# Side-chain swaps in a nanobody against a SpoOB helical domain protein

The target was the SpoOB alpha-helical domain-containing protein from Thermoanaerobacterium.

Target sequence: MTKNDEEYLIEYINLKRHEYINDLQVLLGYAQLGKTDKIFEYIQKVIDKSNDERTVFNSGMDNIMKYIKNKIEDN

Starting nanobody: EVQLVESGGGLVQAGESLRLSCAASGSTVRPPLMGWYRQPPGKQREGVAAIIGGVEIDYAESVKGRFAISKANAKNTVYLQMNSLRPEDTAVYYCKVAIGAHNYWGQGTQVTVSS

A model of the two together, with the target as the first chain:
Amino acid sequence: MTKNDEEYLIEYINLKRHEYINDLQVLLGYAQLGKTDKIFEYIQKVIDKSNDERTVFNSGMDNIMKYIKNKIEDN
Amino acid sequence: EVQLVESGGGLVQAGESLRLSCAASGSTVRPPLMGWYRQPPGKQREGVAAIIGGVEIDYAESVKGRFAISKANAKNTVYLQMNSLRPEDTAVYYCKVAIGAHNYWGQGTQVTVSS
Repeated sequence: MTKNDEEYLIEYINLKRHEYINDLQVLLGYAQLGKTDKIFEYIQKVIDKSNDERTVFNSGMDNIMKYIKNKIEDN
Repeated sequence: EVQLVESGGGLVQAGESLRLSCAASGSTVRPPLMGWYRQPPGKQREGVAAIIGGVEIDYAESVKGRFAISKANAKNTVYLQMNSLRPEDTAVYYCKVAIGAHNYWGQGTQVTVSS
């Protein structure tokens, strides 16, 4: 039995919501420890990850769905 | 629901050691943040040590080299080994675990360091 594209998209949205909250919790942790250098490093990491995904999401639906399916199945 | 119970606090002399434990009930999910915080008398709560992103260990500068955080996954327990204690380390120590949008705190355990 195979998942349809709509189901993959919904799962991906939920995955991204969890990642967003986890990134915020990490940043809060560094802030509460007074680790400014670690905050800068982590924000840059998140920005780089977002830029990498933007390239994929500009490359057409077939490439987007391949990327999403791989991300979910690796999870 | 996650519940956190701290133990191991007490009254000690400067230079001595204590080991705090934080037992978590609930899932063994890898939280993005777990750690120890403290509230000294008359001051705001401050971070002490954390395991961040499930793997990175970091410390407040004031305790670096003296305190060590660790985790026993099989026991779902986080520890704080506190060596070379000073009167300035006197505080209520709290355990925190963040899971998604939820922040769970323990009840706190008192550590008092006399000179």

All structures here were predicted, and every verdict on binding was computed from them rather than measured.

## CDR2 and CDR3 against the target's helices

Step 1 made the swaps I52W/A101V/H102L (numbered sequentially along the chain). Ile52 in CDR2 had rested on target Val26 and Tyr30, while in CDR3, Ala101 had grazed target Ile21 and Gln25, and His102 only Gln25. The variant was a far poorer predicted binder, with no reliable placement on the target. Tryptophan may have been too bulky, though the CDR3 swaps could also have been responsible.

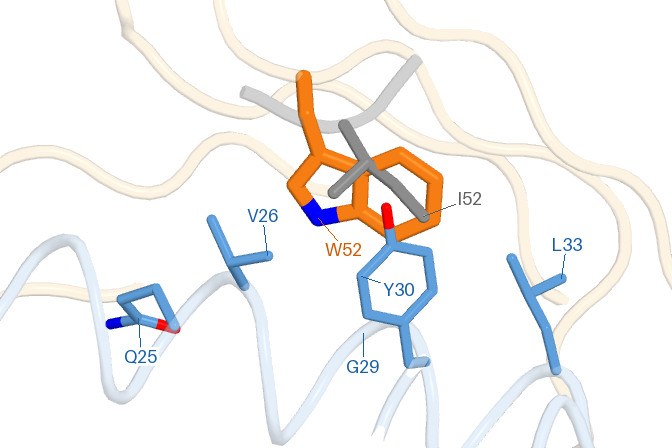
I52W is shown near target Val26, Gly29 and Tyr30, with the old side chain gray, the new one orange and target residues blue. These views use one predicted model apiece and draw its polar contacts as dashes; some don't hold up in repeat predictions, and the text doesn't count them.

Step 2 returned to the start for I52G/G53S/Y59D. Next to Ile52, Gly53 had brushed target Val26, and Tyr59 had made a backbone hydrogen bond to target Lys35. This too gave a much poorer predicted binder. Its pose was uncertain, but glycine at 52 would plausibly leave target Val26 and Tyr30 without hydrophobic cover.

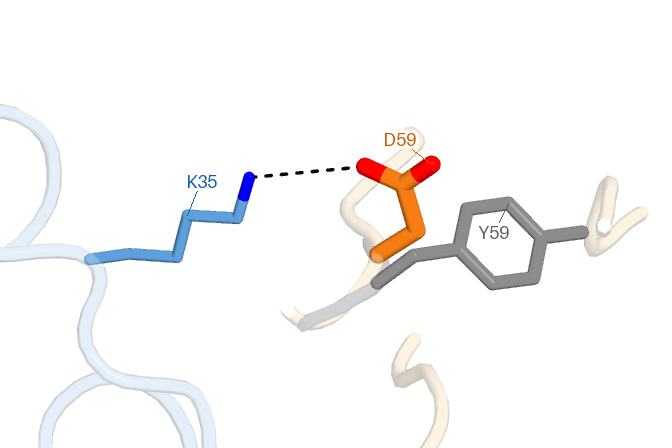
Y59D is shown beside target Lys35.

In step 3, A50D/G53E/N103D replaced two residues in light contact with the target, Ala50 at Leu33 and Gly53 at Val26, along with Asn103, which hydrogen-bonded to target Gln25. The result was a far poorer predicted binder. No dependable complex emerged, perhaps because carboxylates are costly to strip of water beside nonpolar side chains.

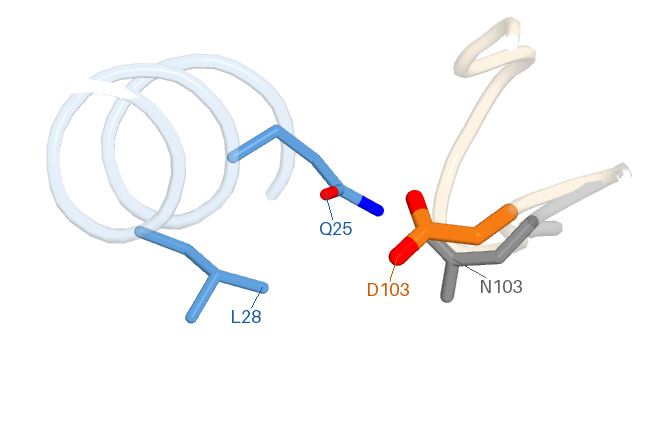
N103D is overlaid on the earlier design's pose, near target Gln25 and Leu28.

Step 4 tried G53S/D58V/A98Q. Besides Gly53 near target Val26, it changed Asp58, salt-bridged to target Lys35 and Lys38, and Ala98, which sat against target Gln25. It was a poorer predicted binder, and its contacts were unresolved. Lost charge pairing or crowding at 98 could each have contributed.

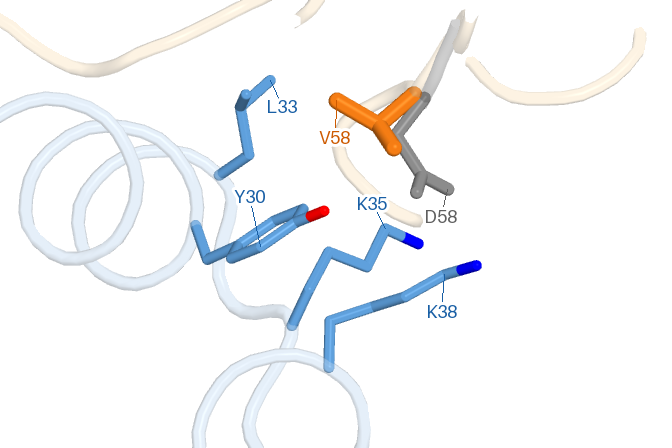
D58V is shown with target Tyr30, Leu33, Lys35 and Lys38.

Y59N/A98L/G100D followed in step 5. Tyr59 and Gly100 had made backbone hydrogen bonds to target Lys35 and Gln25, respectively, and Ala98 had packed against that glutamine. A poorer predicted binder resulted, without a trustworthy pose. Leucine may not have fitted where alanine's methyl group did.

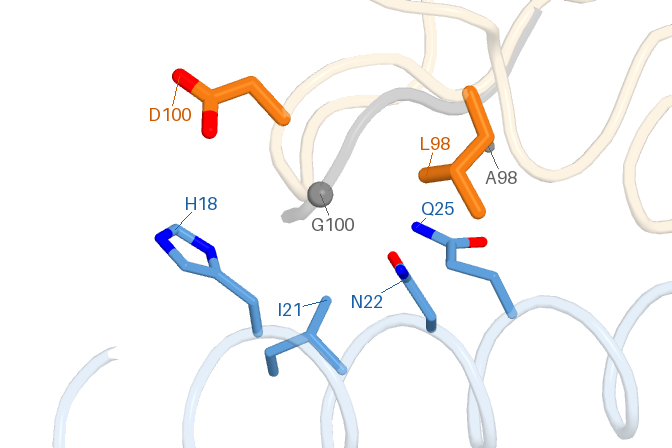
G100D and A98L are overlaid on the earlier design's pose, near target Ile21, Asn22 and Gln25.

Step 6, D58H/G100E/N103S, changed the aspartate bridging target Lys35 and Lys38 and both hydrogen-bond partners of target Gln25. The variant was a comparable predicted binder, so the starting design remained the parent sequence. His58 lay against target Tyr30 and Lys38, Glu100 kept the backbone bond, and Ser103 only skimmed Gln25. Ile52 also reached target Gly29. New packing may have offset the lost polar contacts, which were apparently dispensable.

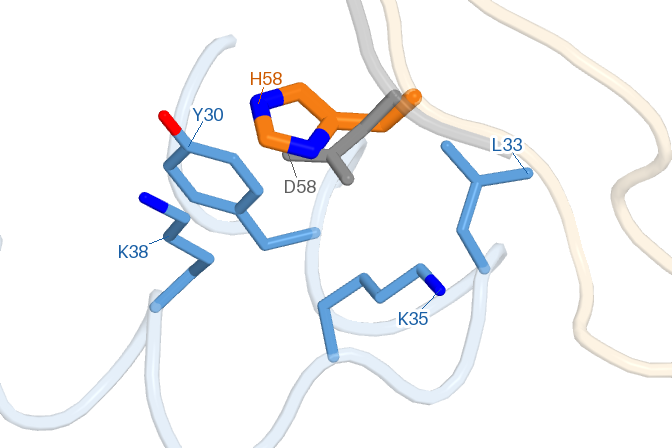
D58H is shown among target Tyr30, Leu33, Lys35 and Lys38.

## CDR1 and the residues around target Gln25

Step 7 was the single swap P32V in CDR1, where proline had contacted target Asn22 and Gln25. It produced a poorer predicted binder with no well-defined pose, so contacts could not explain the result.

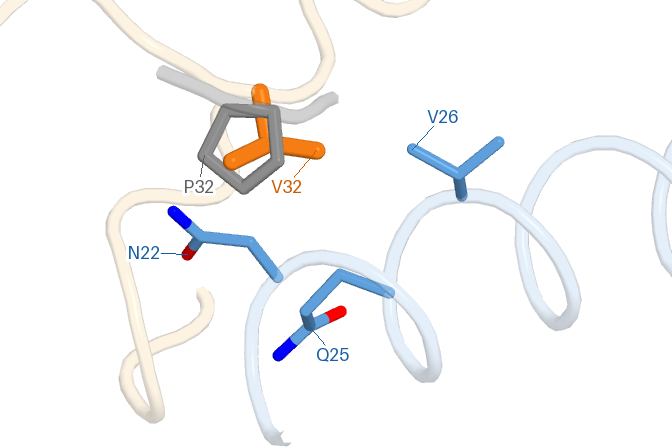
P32V is shown with target Asn22, Gln25 and Val26.

In step 8, A98H alone replaced the methyl group resting on target Gln25. That one swap made a far poorer predicted binder. The complex could not be modelled with confidence, and a lack of room for the ring seemed the likeliest cause.

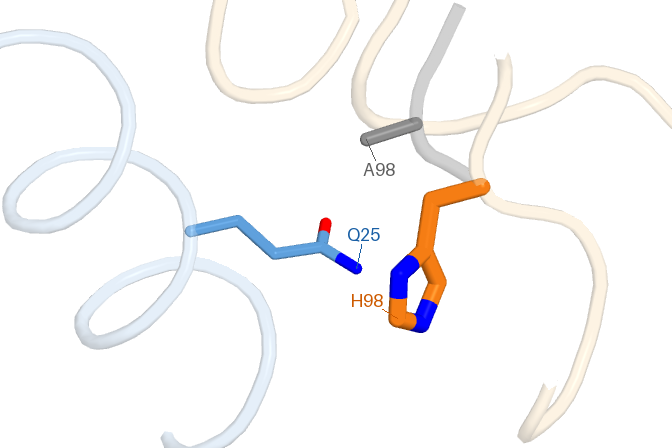
A98H is shown next to target Gln25.

Step 9 tested A98E at the same contact with target Gln25. Again the variant was a much poorer predicted binder with no settled pose. Histidine and glutamate differ chemically but are both larger than alanine, which suggested a size limit. The glutamine and leucine variants fitted that reading.

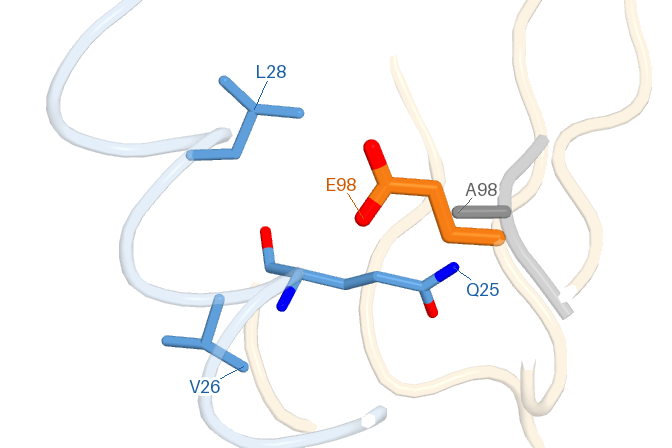
A98E is shown with target Gln25, Val26 and Leu28.

Step 10 combined L33I/D58G/Y59L. The binder's Leu33 had covered target Gly29, Asp58 had paired with target Lys35 and Lys38, and Tyr59 had its backbone bond to Lys35. This was a poorer predicted binder, of uncertain placement. Glycine would remove the salt bridges without offering histidine's packing, although its effect was not isolated.

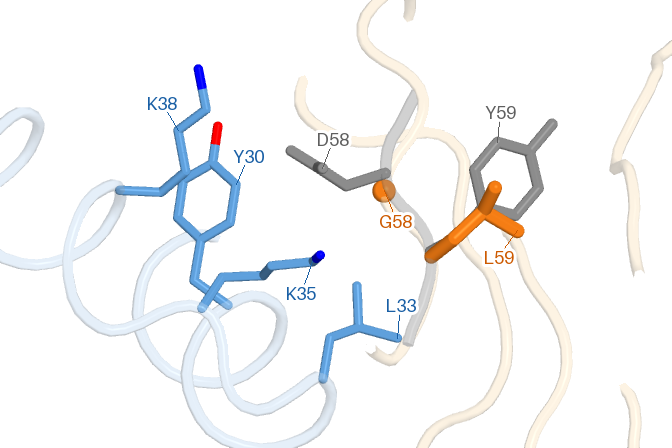
D58G and Y59L are shown near target Tyr30, Leu33, Lys35 and Lys38.

Step 11, P32V/G100P/N103L, altered three neighbors of target Gln25: Pro32 had packed against it, and Gly100 and Asn103 had hydrogen-bonded to it. Out came a far poorer predicted binder, lacking a credible pose. Beyond the cost of P32V in this parent sequence, proline may have distorted CDR3, since it restricts the backbone and has no amide hydrogen.

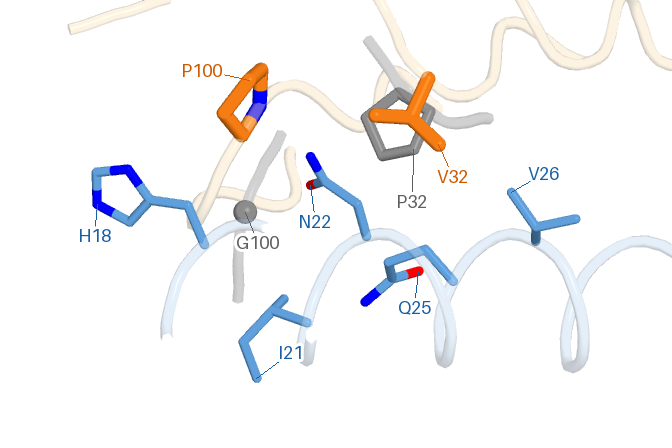
P32V and G100P are shown with target Ile21, Asn22, Gln25 and Val26.

## CDR2 near target Lys38 and Tyr42

Step 12 introduced G53L/D58E/A101G. Gly53 had only brushed target Val26, Asp58 had bridged target Lys35 and Lys38, and Ala101 had grazed target Ile21 and Gln25. The variant was a better predicted binder and became the parent sequence.

Leu53 now packed against target Val26 and Tyr42, while Glu58 kept a salt bridge to Lys38 alone and Gly101 stayed peripheral. Glu56 gained packing on target Tyr30, and the backbone bond to target Gln25 passed from Gly100 to His102. Leucine's added hydrophobic contact was a plausible source of the gain, but the three swaps were never separated.

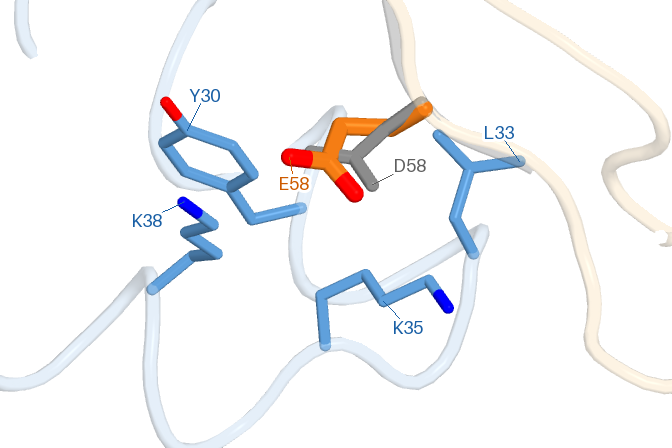
D58E is shown with target Tyr30, Leu33, Lys35 and Lys38.

Step 13 applied I52V/E56M/Y59W to the new parent sequence. Ile52 had lain on target Val26 and Tyr30, Glu56 had hydrogen-bonded to Tyr30 and paired with target Lys38, and Tyr59 had kept its backbone bond to target Lys35. The outcome was a far poorer predicted binder, with no reliable structure for the complex. Methionine cannot replace a carboxylate's polar contacts and valine offers less surface than isoleucine, so both may have hurt, as may tryptophan's bulk.

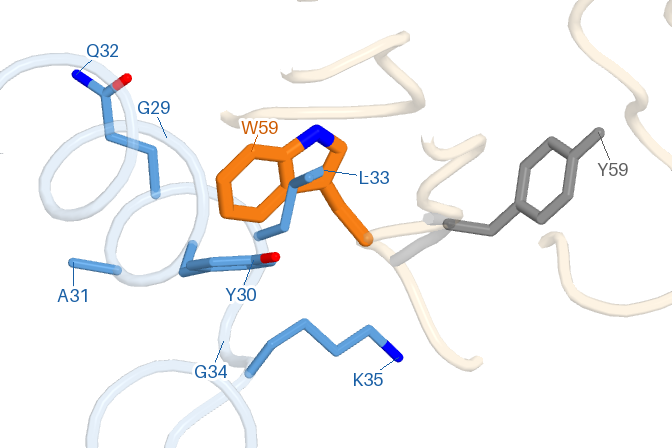
Y59W is overlaid on the earlier design's pose, beside target residues Gly29 through Lys35.

## CDR1 and CDR2 around target Val26 and Tyr30

Step 14 repeated P32V, now in a parent sequence whose Pro32 packed only against target Asn22. This time it yielded a better predicted binder, and the swap was kept. Val32 touched both Asn22 and Gln25 of the target, the backbone bond to Gln25 returned from His102 to Gly100, and binder Leu33 lost its packing on target Gly29. Given the opposite result in step 7, the step 12 swaps had probably shifted the fit enough to suit valine.

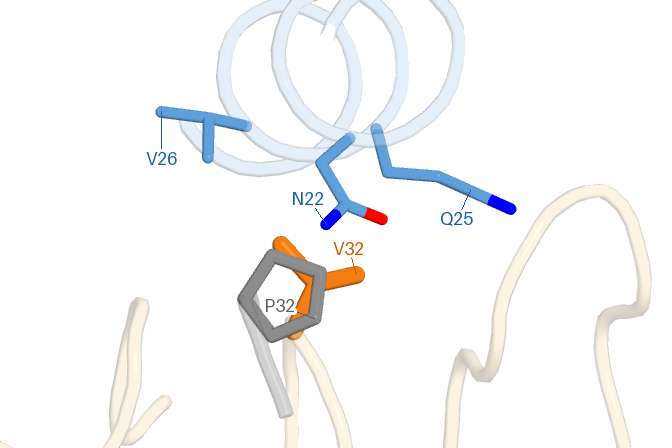
P32V is shown beside target Asn22, Gln25 and Val26.

Step 15 made I52F/E56D/N103A. Ile52 had covered target Val26 and Tyr30, Glu56 had engaged target Tyr30 and Lys38, and Asn103 had hydrogen-bonded to target Gln25. A better predicted binder resulted, and it took over as the parent sequence.

Phe52 spread across target Val26, Gly29, Tyr30 and Leu33. Asp56 preserved the hydrogen bond and salt bridge, whereas Ala103 hardly reached Gln25. Val32 traded target Gln25 for Val26, Leu53 left Val26 and leaned on target Tyr42, and Glu58 added packing on target Lys35. Gly47 lost its backbone bond to target Gln32. A helical glycine such as target Gly29 leaves a shallow hollow, and covering it with a flat ring may have outweighed the lost bonds, though phenylalanine was not tested alone.

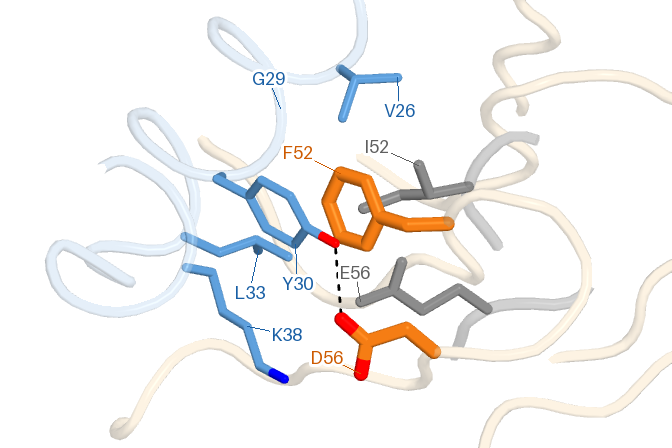
I52F and E56D are shown with target Val26, Gly29, Tyr30, Leu33 and Lys38.

Step 16 tried L33V/E58Q/Y59F. Binder Leu33 had been in marginal contact with target Gln25 and Gly29, Glu58 had packed against target Lys35 and paired with Lys38, and Tyr59 had made its backbone bond to Lys35. The variant was neither a better nor a poorer predicted binder, and the parent sequence stayed. Val33 met target Gln25 and Val26, Gln58 lay against target Tyr30 and both lysines without a salt bridge, and Phe59 retained the backbone bond. As in step 6, packing seemed able to stand in for charge at 58.

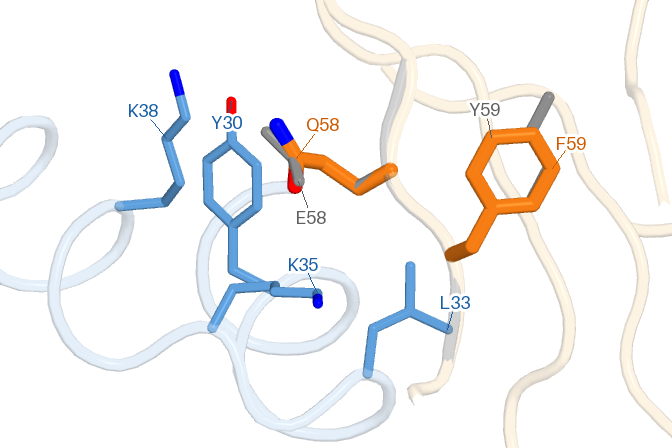
E58Q and Y59F are shown with target Tyr30, Leu33, Lys35 and Lys38.

## The whole interface

The best design came from step 15. It carried P32V/I52F/G53L/E56D/D58E/A101G/N103A and was a far better predicted binder than the start.

Final sequence: EVQLVESGGGLVQAGESLRLSCAASGSTVRPVLMGWYRQPPGKQREGVAAIFLGVDIEYAESVKGRFAISKANAKNTVYLQMNSLRPEDTAVYYCKVAIGGHAYWGQGTQVTVSS

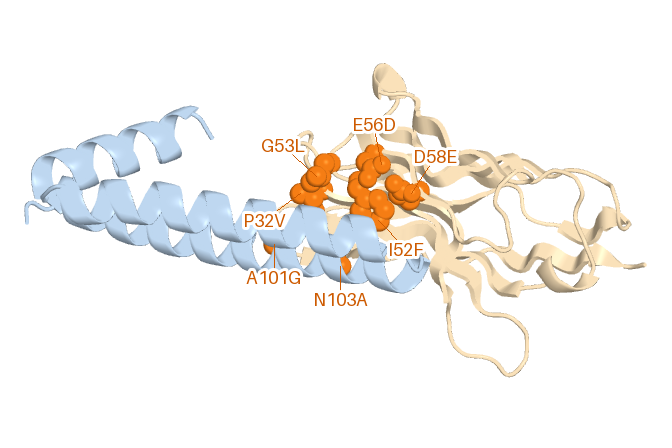
The final complex is shown with the target pale blue, the binder pale orange and side chains that differ from the start as orange spheres.

The predictions favored hydrophobic cover from CDR2, with Phe52 over target Val26, Gly29, Tyr30 and Leu33, and Leu53 against target Tyr42, although both arrived with other swaps. Beside them, they favored an acid at 56 for target Tyr30 and Lys38, and a side chain at 58 able to pack along the lysines, not necessarily a charged one. Val32 helped only after the step 12 swaps. Framework Tyr37 and Glu61, never varied, bonded to target Gln32 and Lys35, respectively, and in the final model Lys96 and the Gly101 backbone hydrogen-bonded to target Gln25 and Asn22.

The clearest thing to avoid was enlarging Ala98 against target Gln25. Less certainly, since the evidence came from combined swaps, the predictions disfavored glycine, valine or tryptophan at 52, polar residues at 53, proline at 100, and the replacements for Tyr59 other than phenylalanine.